User: The target is ATP-dependent DNA helicase II from Actinomycetota.

Target sequence (residues cited without a prefix): MKPRASGQRRVIPGSPFNVPDPGPGESYDIDDQVVHDRHGLGRVIEKTGDHEVVVNFGSTCRRIPLPSTKLTKL

Starting antibody Fv (heavy chain H: and light chain L:, each numbered sequentially): VH: QVQLVQSGAEVKKPGSSVKVSCKASGYNFTDSAMHWVRQAPGQGLEWMGWIFPGFDLTQYNEKFKGRVTITADKSTSTAYMELSSLRSEDTAVYYCARRDNYRYYWGQGTTVTVSS VL: DIQMTQSPSSLSASVGDRVTITCKASQNVDDYFAWYQQKPGKAPKSLISSANRLQSGVPSRFSGSGSGTDFTLTISSLQPEDFATYFCQQDYDLRLTFGQGTKVEIK

Backbone model:
Amino acid sequence: MKPRASGQRRVIPGSPFNVPDPGPGESYDIDDQVVHDRHGLGRVIEKTGDHEVVVNFGSTCRRIPLPSTKLTKL
Amino acid sequence: QVQLVQSGAEVKKPGSSVKVSCKASGYNFTDSAMHWVRQAPGQGLEWMGWIFPGFDLTQYNEKFKGRVTITADKSTSTAYMELSSLRSEDTAVYYCARRDNYRYYWGQGTTVTVSS
Amino acid sequence: DIQMTQSPSSLSASVGDRVTITCKASQNVDDYFAWYQQKPGKAPKSLISSANRLQSGVPSRFSGSGSGTDFTLTISSLQPEDFATYFCQQDYDLRLTFGQGTKVEIK
């Protein structure tokens, strides 16, 4: 069985600049608790496809595009 | 397949209340917000508020905050909007609307006529 | 609240004309922006979402452009069935606001 193809080679033998594979984007479900780097603790209240969540941070509700480096699932 | 079916037209006297229903089908009712929007004759659209039924969480347009109550019954997948202390300027078509992915699905509208 | 200002409030055009309607938001709404068509006695119909995403079943003569504060709806070749009122909408902060509408009349 042949290995999968092309486009994901990130290791160059001998190179000091190898870049780690990006991890899969965080998956969120409605009712998950989350922490946003700027807005703090929140709860996912809506999911719009795989591209966005709405999070209730208490004083505000915010649309957060996905994937987000600022949002962490607890 | 998403359907929002609203209650029938109402004629009301000033000072009374009206409660409009919006029965949802074709999606998981608790997974998205339900908005209420009205349109007076010859006028634009005016947002009244929303509910997230899974959390019983609401937000209102300040213009209506003292007079509007939005509720939901999860067992029947039905949202309600009640407007109290009716005035003649509350004569309008009232819509429920639900956001899914990149668009809104609208109910057929409920005409409320407030006449003295 | 975020105010949405449409221009023009009405216009008359002939079948086949290119029609352009603009909408300006009072503050940045990114691409959380939509265009609707409404015919008398009907609920609004979604045309464009996310500023430029054509909705299923909407003819390709409709297109949207812009981001941030300035948005445009274009009808490349006006058809008789396009007689309607058009509204812009933002949902940046989940508190919906709408433009006042643009009535398009066919000459």

Expert: All structures here are computed, and every effect on binding is a judgement from a predicted interface rather than a measurement.

User: What does the first trial, H:phenylalanine 55 to tyrosine, do?

Expert: It is expected to reduce affinity sharply. H:Phe55 rests against Ile30, Asp31, Arg43 and Ile45, whereas the tyrosine variant has no reliable docked position. This partly hydrophobic patch may not accommodate the added hydroxyl.

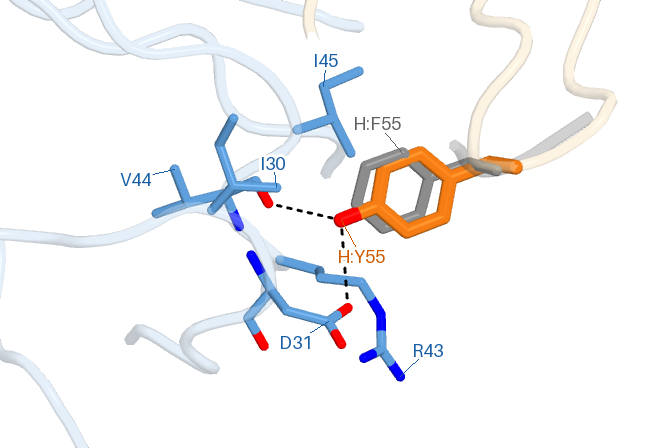
H:phenylalanine 55 to tyrosine near Ile30, Asp31, Arg43 and Ile45, with the old side chain gray, the new one orange and target residues blue. These views use one predicted model apiece and draw its polar contacts as dashes; the text follows the consensus of the predictions, so the two can differ.

User: What about H:serine 32 to histidine with H:arginine 99 to asparagine?

Expert: The pair is expected to reduce affinity greatly. H:His32 hydrogen-bonds to Glu46, which serine only lay against, but H:Asn99 loses the arginine's salt bridges to Glu46 and Glu52 and its hydrogen bond to Thr48. The binder also shifts, and neither edit can be blamed alone.

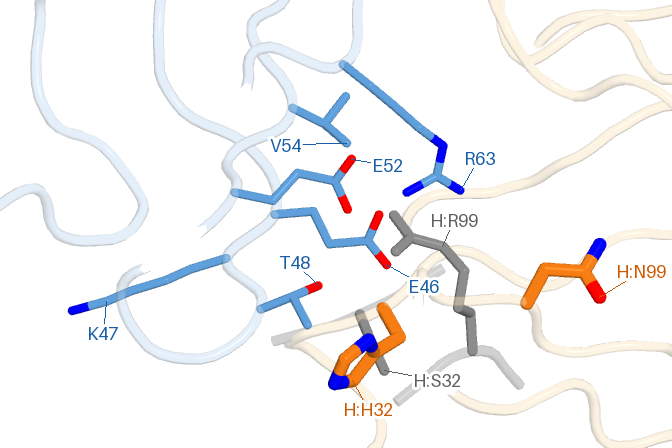
H:serine 32 to histidine and H:arginine 99 to asparagine, with Glu46, Thr48, Glu52 and Arg63.

User: And H:phenylalanine 52 to aspartate?

Expert: This is expected to reduce affinity. A ring lying against Ile45 and Glu46 gives way to a negative charge that probably repels Glu46. H:Arg99 also loses its salt bridge to that glutamate.

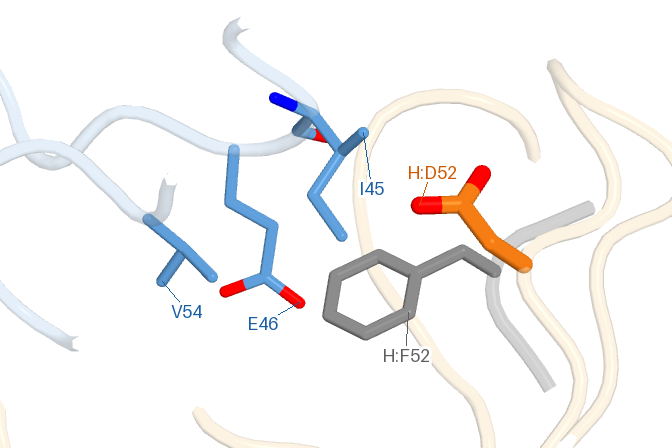
H:phenylalanine 52 to aspartate beside Ile45 and Glu46.

User: What about the opposite charge, H:phenylalanine 52 to arginine?

Expert: That too is expected to reduce affinity. The arginine contacts Ile45 and hydrogen-bonds to its backbone, but forms no salt bridge with Glu46, and the binder moves. The site seems to prefer a nonpolar side chain to either charge.

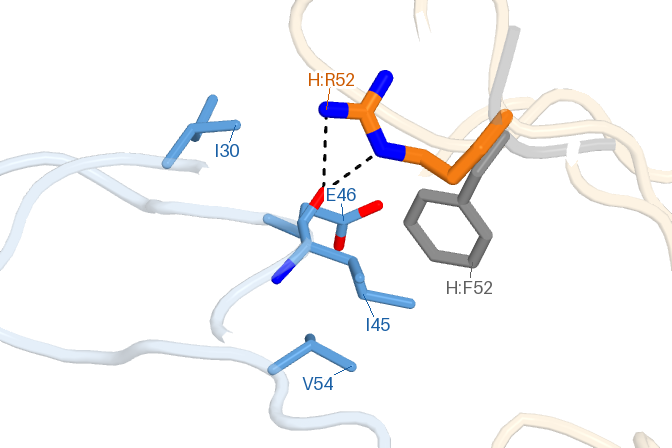
H:phenylalanine 52 to arginine beside Ile45 and Glu46.

User: How does L:aspartate 91 to alanine fare?

Expert: It is expected to reduce affinity. The backbone hydrogen bond to Arg63 survives, but the salt bridge goes, as does L:Leu94's contact with Arg63. A methyl group probably offers this arginine too little.

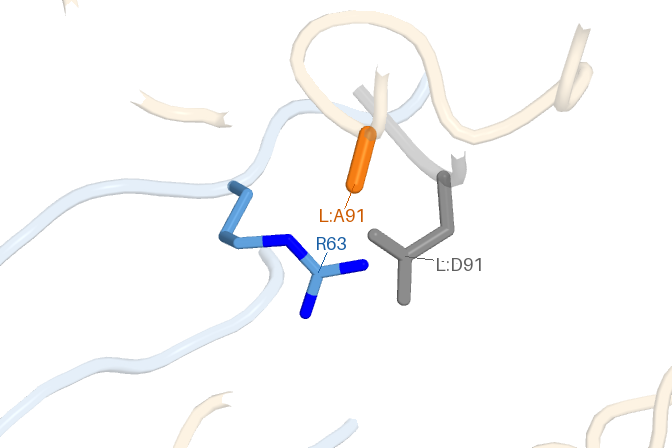
L:aspartate 91 to alanine next to Arg63.

User: What of L:glutamine 55 to aspartate with L:tyrosine 92 to glutamate?

Expert: Together they are expected to enhance affinity, and this design becomes the template for further edits. L:Tyr92 only grazed Arg63; in a shifted pose, L:Glu92 forms a salt bridge with Arg62 and a backbone-to-backbone hydrogen bond with Arg63. Neither residue at L:55 steadily touches the target, so the glutamate is the likelier contributor.

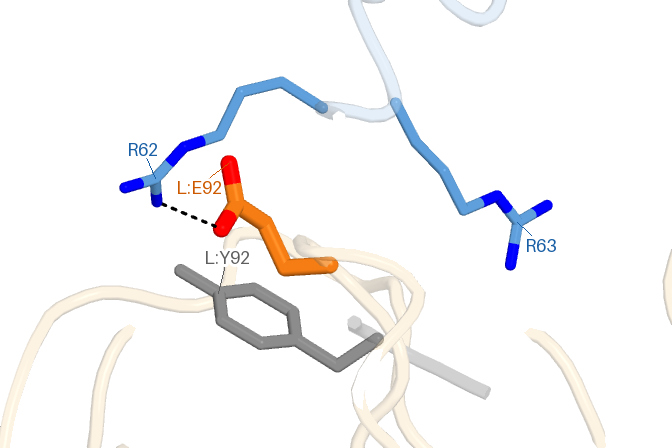
L:tyrosine 92 to glutamate with Arg62 and Arg63.

User: And L:aspartate 91 to glutamine?

Expert: This is expected to enhance affinity, so it joins the template. The salt bridge to Arg63 becomes a hydrogen bond, while L:Asp93 gains a salt bridge to Arg62, L:Leu94 a backbone bond to Cys61, and L:Tyr32 a hydrogen bond to Glu52. A neutral polar residue may let this acidic loop settle better.

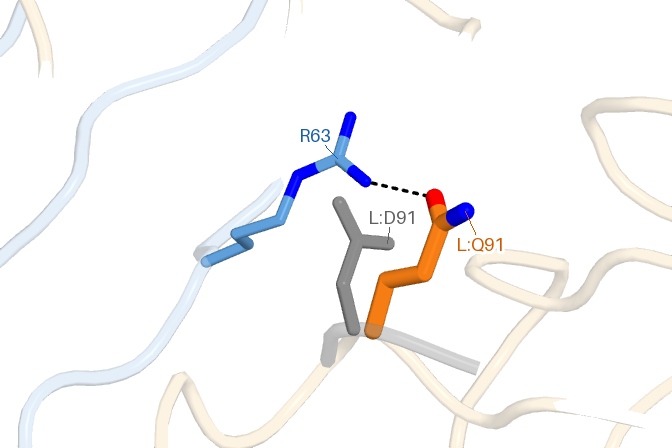
L:aspartate 91 to glutamine next to Arg63.

User: What happens with H:arginine 99 to methionine plus L:leucine 94 to isoleucine?

Expert: They are expected to reduce affinity severely. In the template, H:Arg99 pairs with Glu46 and Glu52, and L:Leu94 lies against Val54, Cys61 and Arg63. The variant cannot be placed with confidence, and either edit could be responsible.

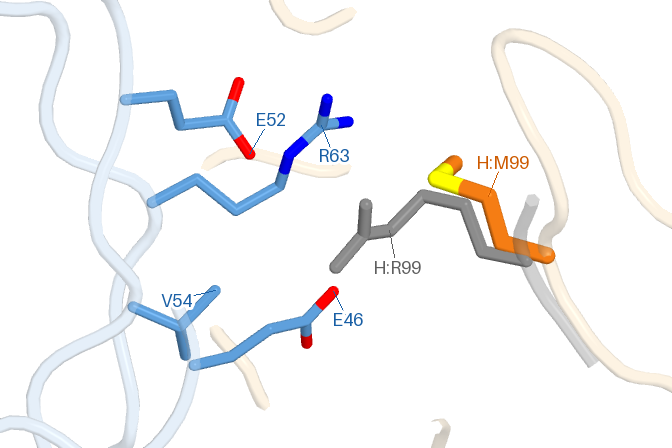
H:arginine 99 to methionine, overlaid on the template's pose, with Glu46, Glu52 and Arg63.

User: And H:arginine 99 to isoleucine with L:aspartate 93 to glutamate?

Expert: Again, the edits are expected to reduce affinity greatly, with no dependable pose. Isoleucine cannot make the arginine's salt bridges, and a longer acid might disturb L:Asp93's pairing with Arg62, but their effects cannot be separated.

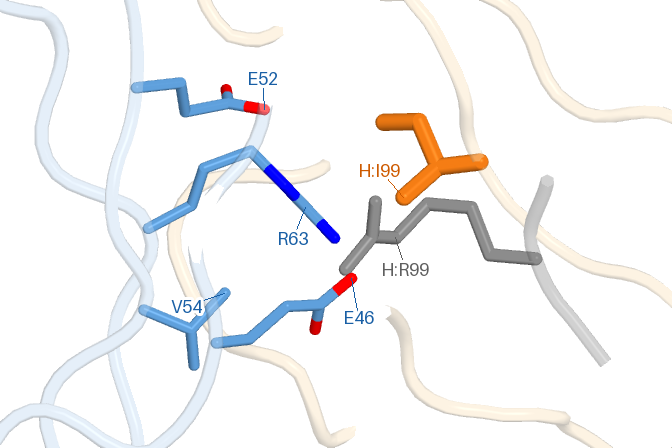
H:arginine 99 to isoleucine among Glu46, Glu52 and Arg63.

User: What does H:leucine 57 to methionine do?

Expert: It is expected to leave affinity about the same, so the template keeps leucine. That residue just brushes Asn56, while methionine reaches Ile45 to no evident benefit.

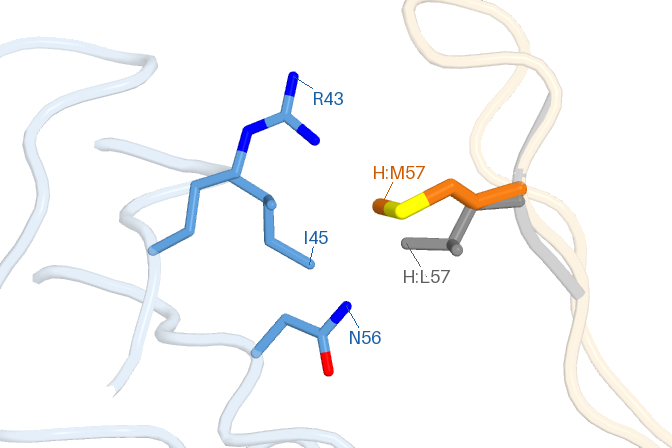
H:leucine 57 to methionine near Ile45 and Asn56.

User: What about H:phenylalanine 52 to leucine, H:phenylalanine 55 to leucine and H:arginine 99 to tyrosine together?

Expert: The trio is expected to enhance affinity and enters the template. The leucines preserve the rings' contacts, H:Leu52 with Ile45 and Glu46, and H:Leu55 with Ile30 and Ile45. H:Tyr99 gives up two salt bridges but still lies against Arg63, now without a like charge. H:Tyr104 gains a hydrogen bond to Arg63, and H:Ala33 regains a backbone bond to Glu46.

Relieving repulsion may help, but asparagine, methionine and isoleucine also removed that charge, so the ring or the accompanying edits presumably matter.

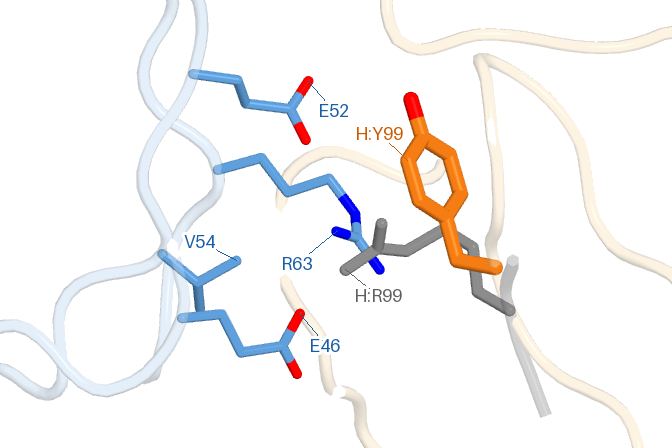
H:arginine 99 to tyrosine among Glu46, Glu52 and Arg63.

User: How about L:glutamine 91 to aspartate on this template?

Expert: It is expected to reduce affinity markedly, even though it adds a salt bridge to the backbone bond with Arg63. L:Tyr32 loses its hydrogen bond to Glu52, and H:Leu52 its contact with Glu46. A third consecutive acid may unsettle the loop and its neighbours.

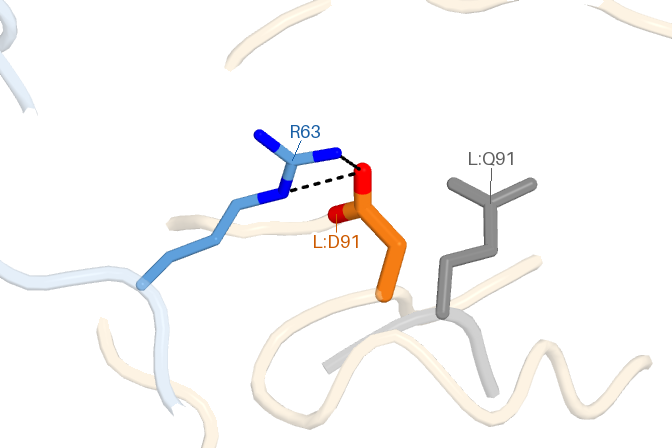
L:glutamine 91 to aspartate next to Arg63.

User: And L:aspartate 93 to asparagine?

Expert: This is expected to reduce affinity. Asparagine still touches Arg62 but loses both that salt bridge and a hydrogen bond to Thr60, and the binder shifts. The two side chains are similar in shape, so the charge appears to matter.

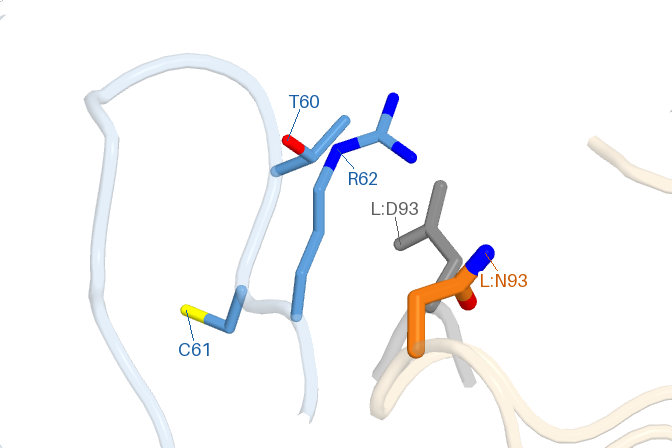
L:aspartate 93 to asparagine with Thr60, Cys61 and Arg62.

User: What does H:aspartate 31 to arginine do?

Expert: Affinity is expected to stay essentially unchanged, and the edit is not kept. Both residues only skim Glu46, probably too loosely for charge to count.

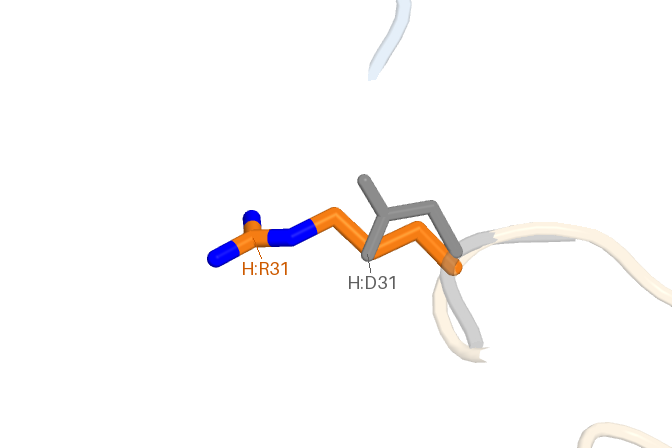
H:aspartate 31 to arginine, with no target residue near enough to draw.

User: What about H:tyrosine 104 to phenylalanine with L:tyrosine 32 to glutamate?

Expert: These are expected to reduce affinity drastically, and no trustworthy pose emerges. H:Tyr104's hydrogen bond to Arg63 becomes impossible. L:Tyr32 had hydrogen-bonded to Glu52 and lain against Glu52, Arg63 and Pro65; glutamate removes that ring and could repel Glu52.

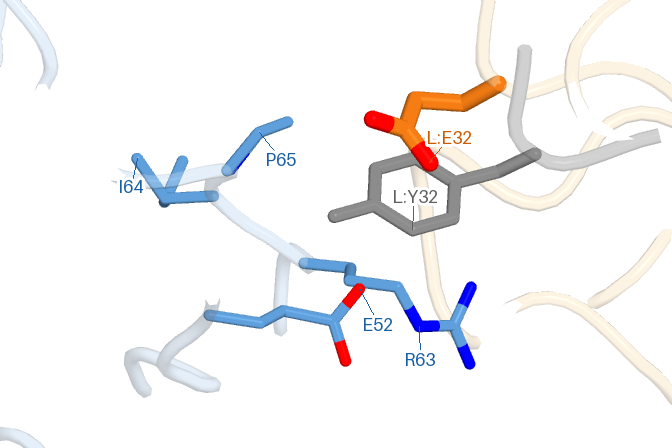
L:tyrosine 32 to glutamate with Glu52, Arg63 and Pro65.

User: And H:serine 32 to glycine with H:tyrosine 104 to phenylalanine?

Expert: They are expected to leave affinity much as it is, so the template stands. Serine and glycine both scarcely reach Glu46, and H:Phe104 merely grazes Arg63. The lost hydrogen bond seems dispensable, which points to L:Glu32 as the main problem in the previous trial.

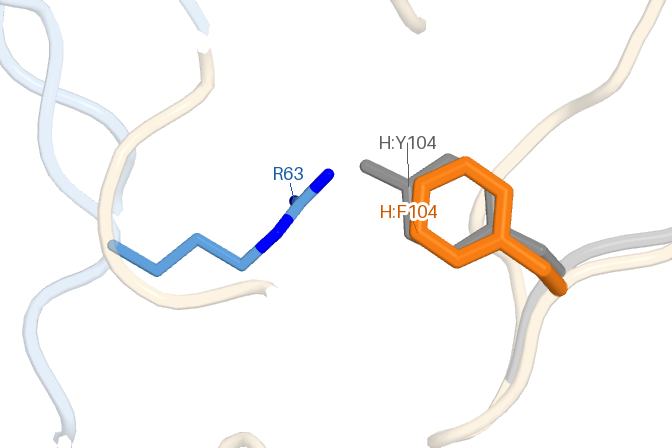
H:tyrosine 104 to phenylalanine near Arg63.

User: How does L:glutamate 92 to tyrosine fare?

Expert: It is expected to reduce affinity. Tyrosine keeps the backbone bond with Arg63, still touches Arg62 and adds a hydrogen bond to His39, but the salt bridge to Arg62 disappears. This single edit supports the idea that the glutamate contributed to the earlier gain.

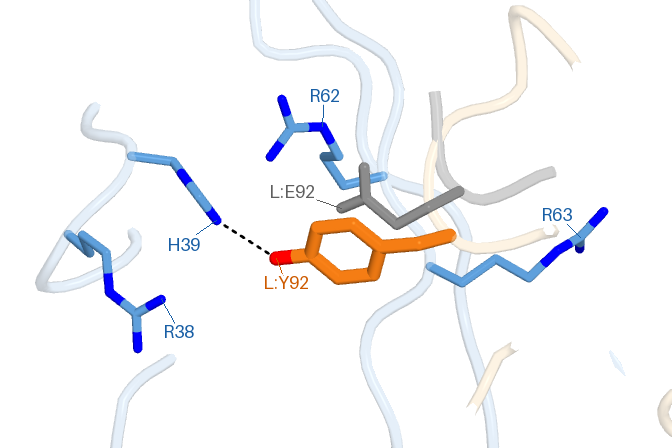
L:glutamate 92 to tyrosine with His39, Arg62 and Arg63.

User: What about H:leucine 55 to isoleucine, L:asparagine 28 to aspartate and L:tyrosine 32 to glycine?

Expert: The combination is expected to reduce affinity substantially. H:Ile55 loses Ile30 and hardly reaches Ile45, while L:28 stays at the fringe of Arg38. L:Gly32 keeps none of the tyrosine's contacts, and two hydrogen bonds to Arg63 vanish elsewhere. The missing ring is a plausible cause, though the edit at H:55 may contribute.

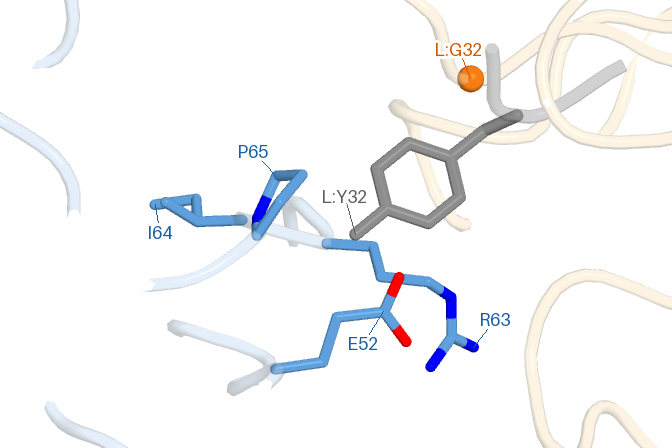
L:tyrosine 32 to glycine with Glu52, Arg63 and Pro65.

User: Which design is best overall, and what does this target want?

Expert: The best is the current template, carrying H:Leu52, H:Leu55, H:Tyr99, L:Asp55, L:Gln91 and L:Glu92. It is expected to enhance affinity greatly over the start, and its interface is predicted with confidence.

Final sequence: VH: QVQLVQSGAEVKKPGSSVKVSCKASGYNFTDSAMHWVRQAPGQGLEWMGWILPGLDLTQYNEKFKGRVTITADKSTSTAYMELSSLRSEDTAVYYCARYDNYRYYWGQGTTVTVSS VL: DIQMTQSPSSLSASVGDRVTITCKASQNVDDYFAWYQQKPGKAPKSLISSANRLDSGVPSRFSGSGSGTDFTLTISSLQPEDFATYFCQQQEDLRLTFGQGTKVEIK

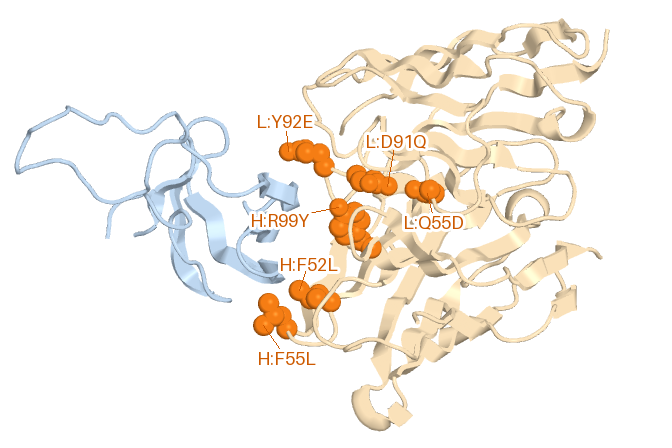
The final complex, with the target pale blue, the binder pale orange and side chains that differ from the start as orange spheres.

The predictions favor acids at L:92 and L:93 to pair with Arg62, beside a neutral glutamine at L:91. Around Arg63, they favor designs with tyrosine at H:99 and L:32, the latter also reaching Glu52, and with L:Leu94 covering Val54 and Cys61, though none of these three is varied alone. Ile30 and Ile45 appear to want nonpolar partners, such as leucine at H:52 and H:55.

The predictions argue against either charge at H:52, tyrosine at H:55, alanine or a third acid at L:91, and removing the charge at L:92 or L:93. Losing the ring at L:32 also looks costly, while the edits tried at H:31 and H:57, and the hydroxyl of H:Tyr104, seem to matter little.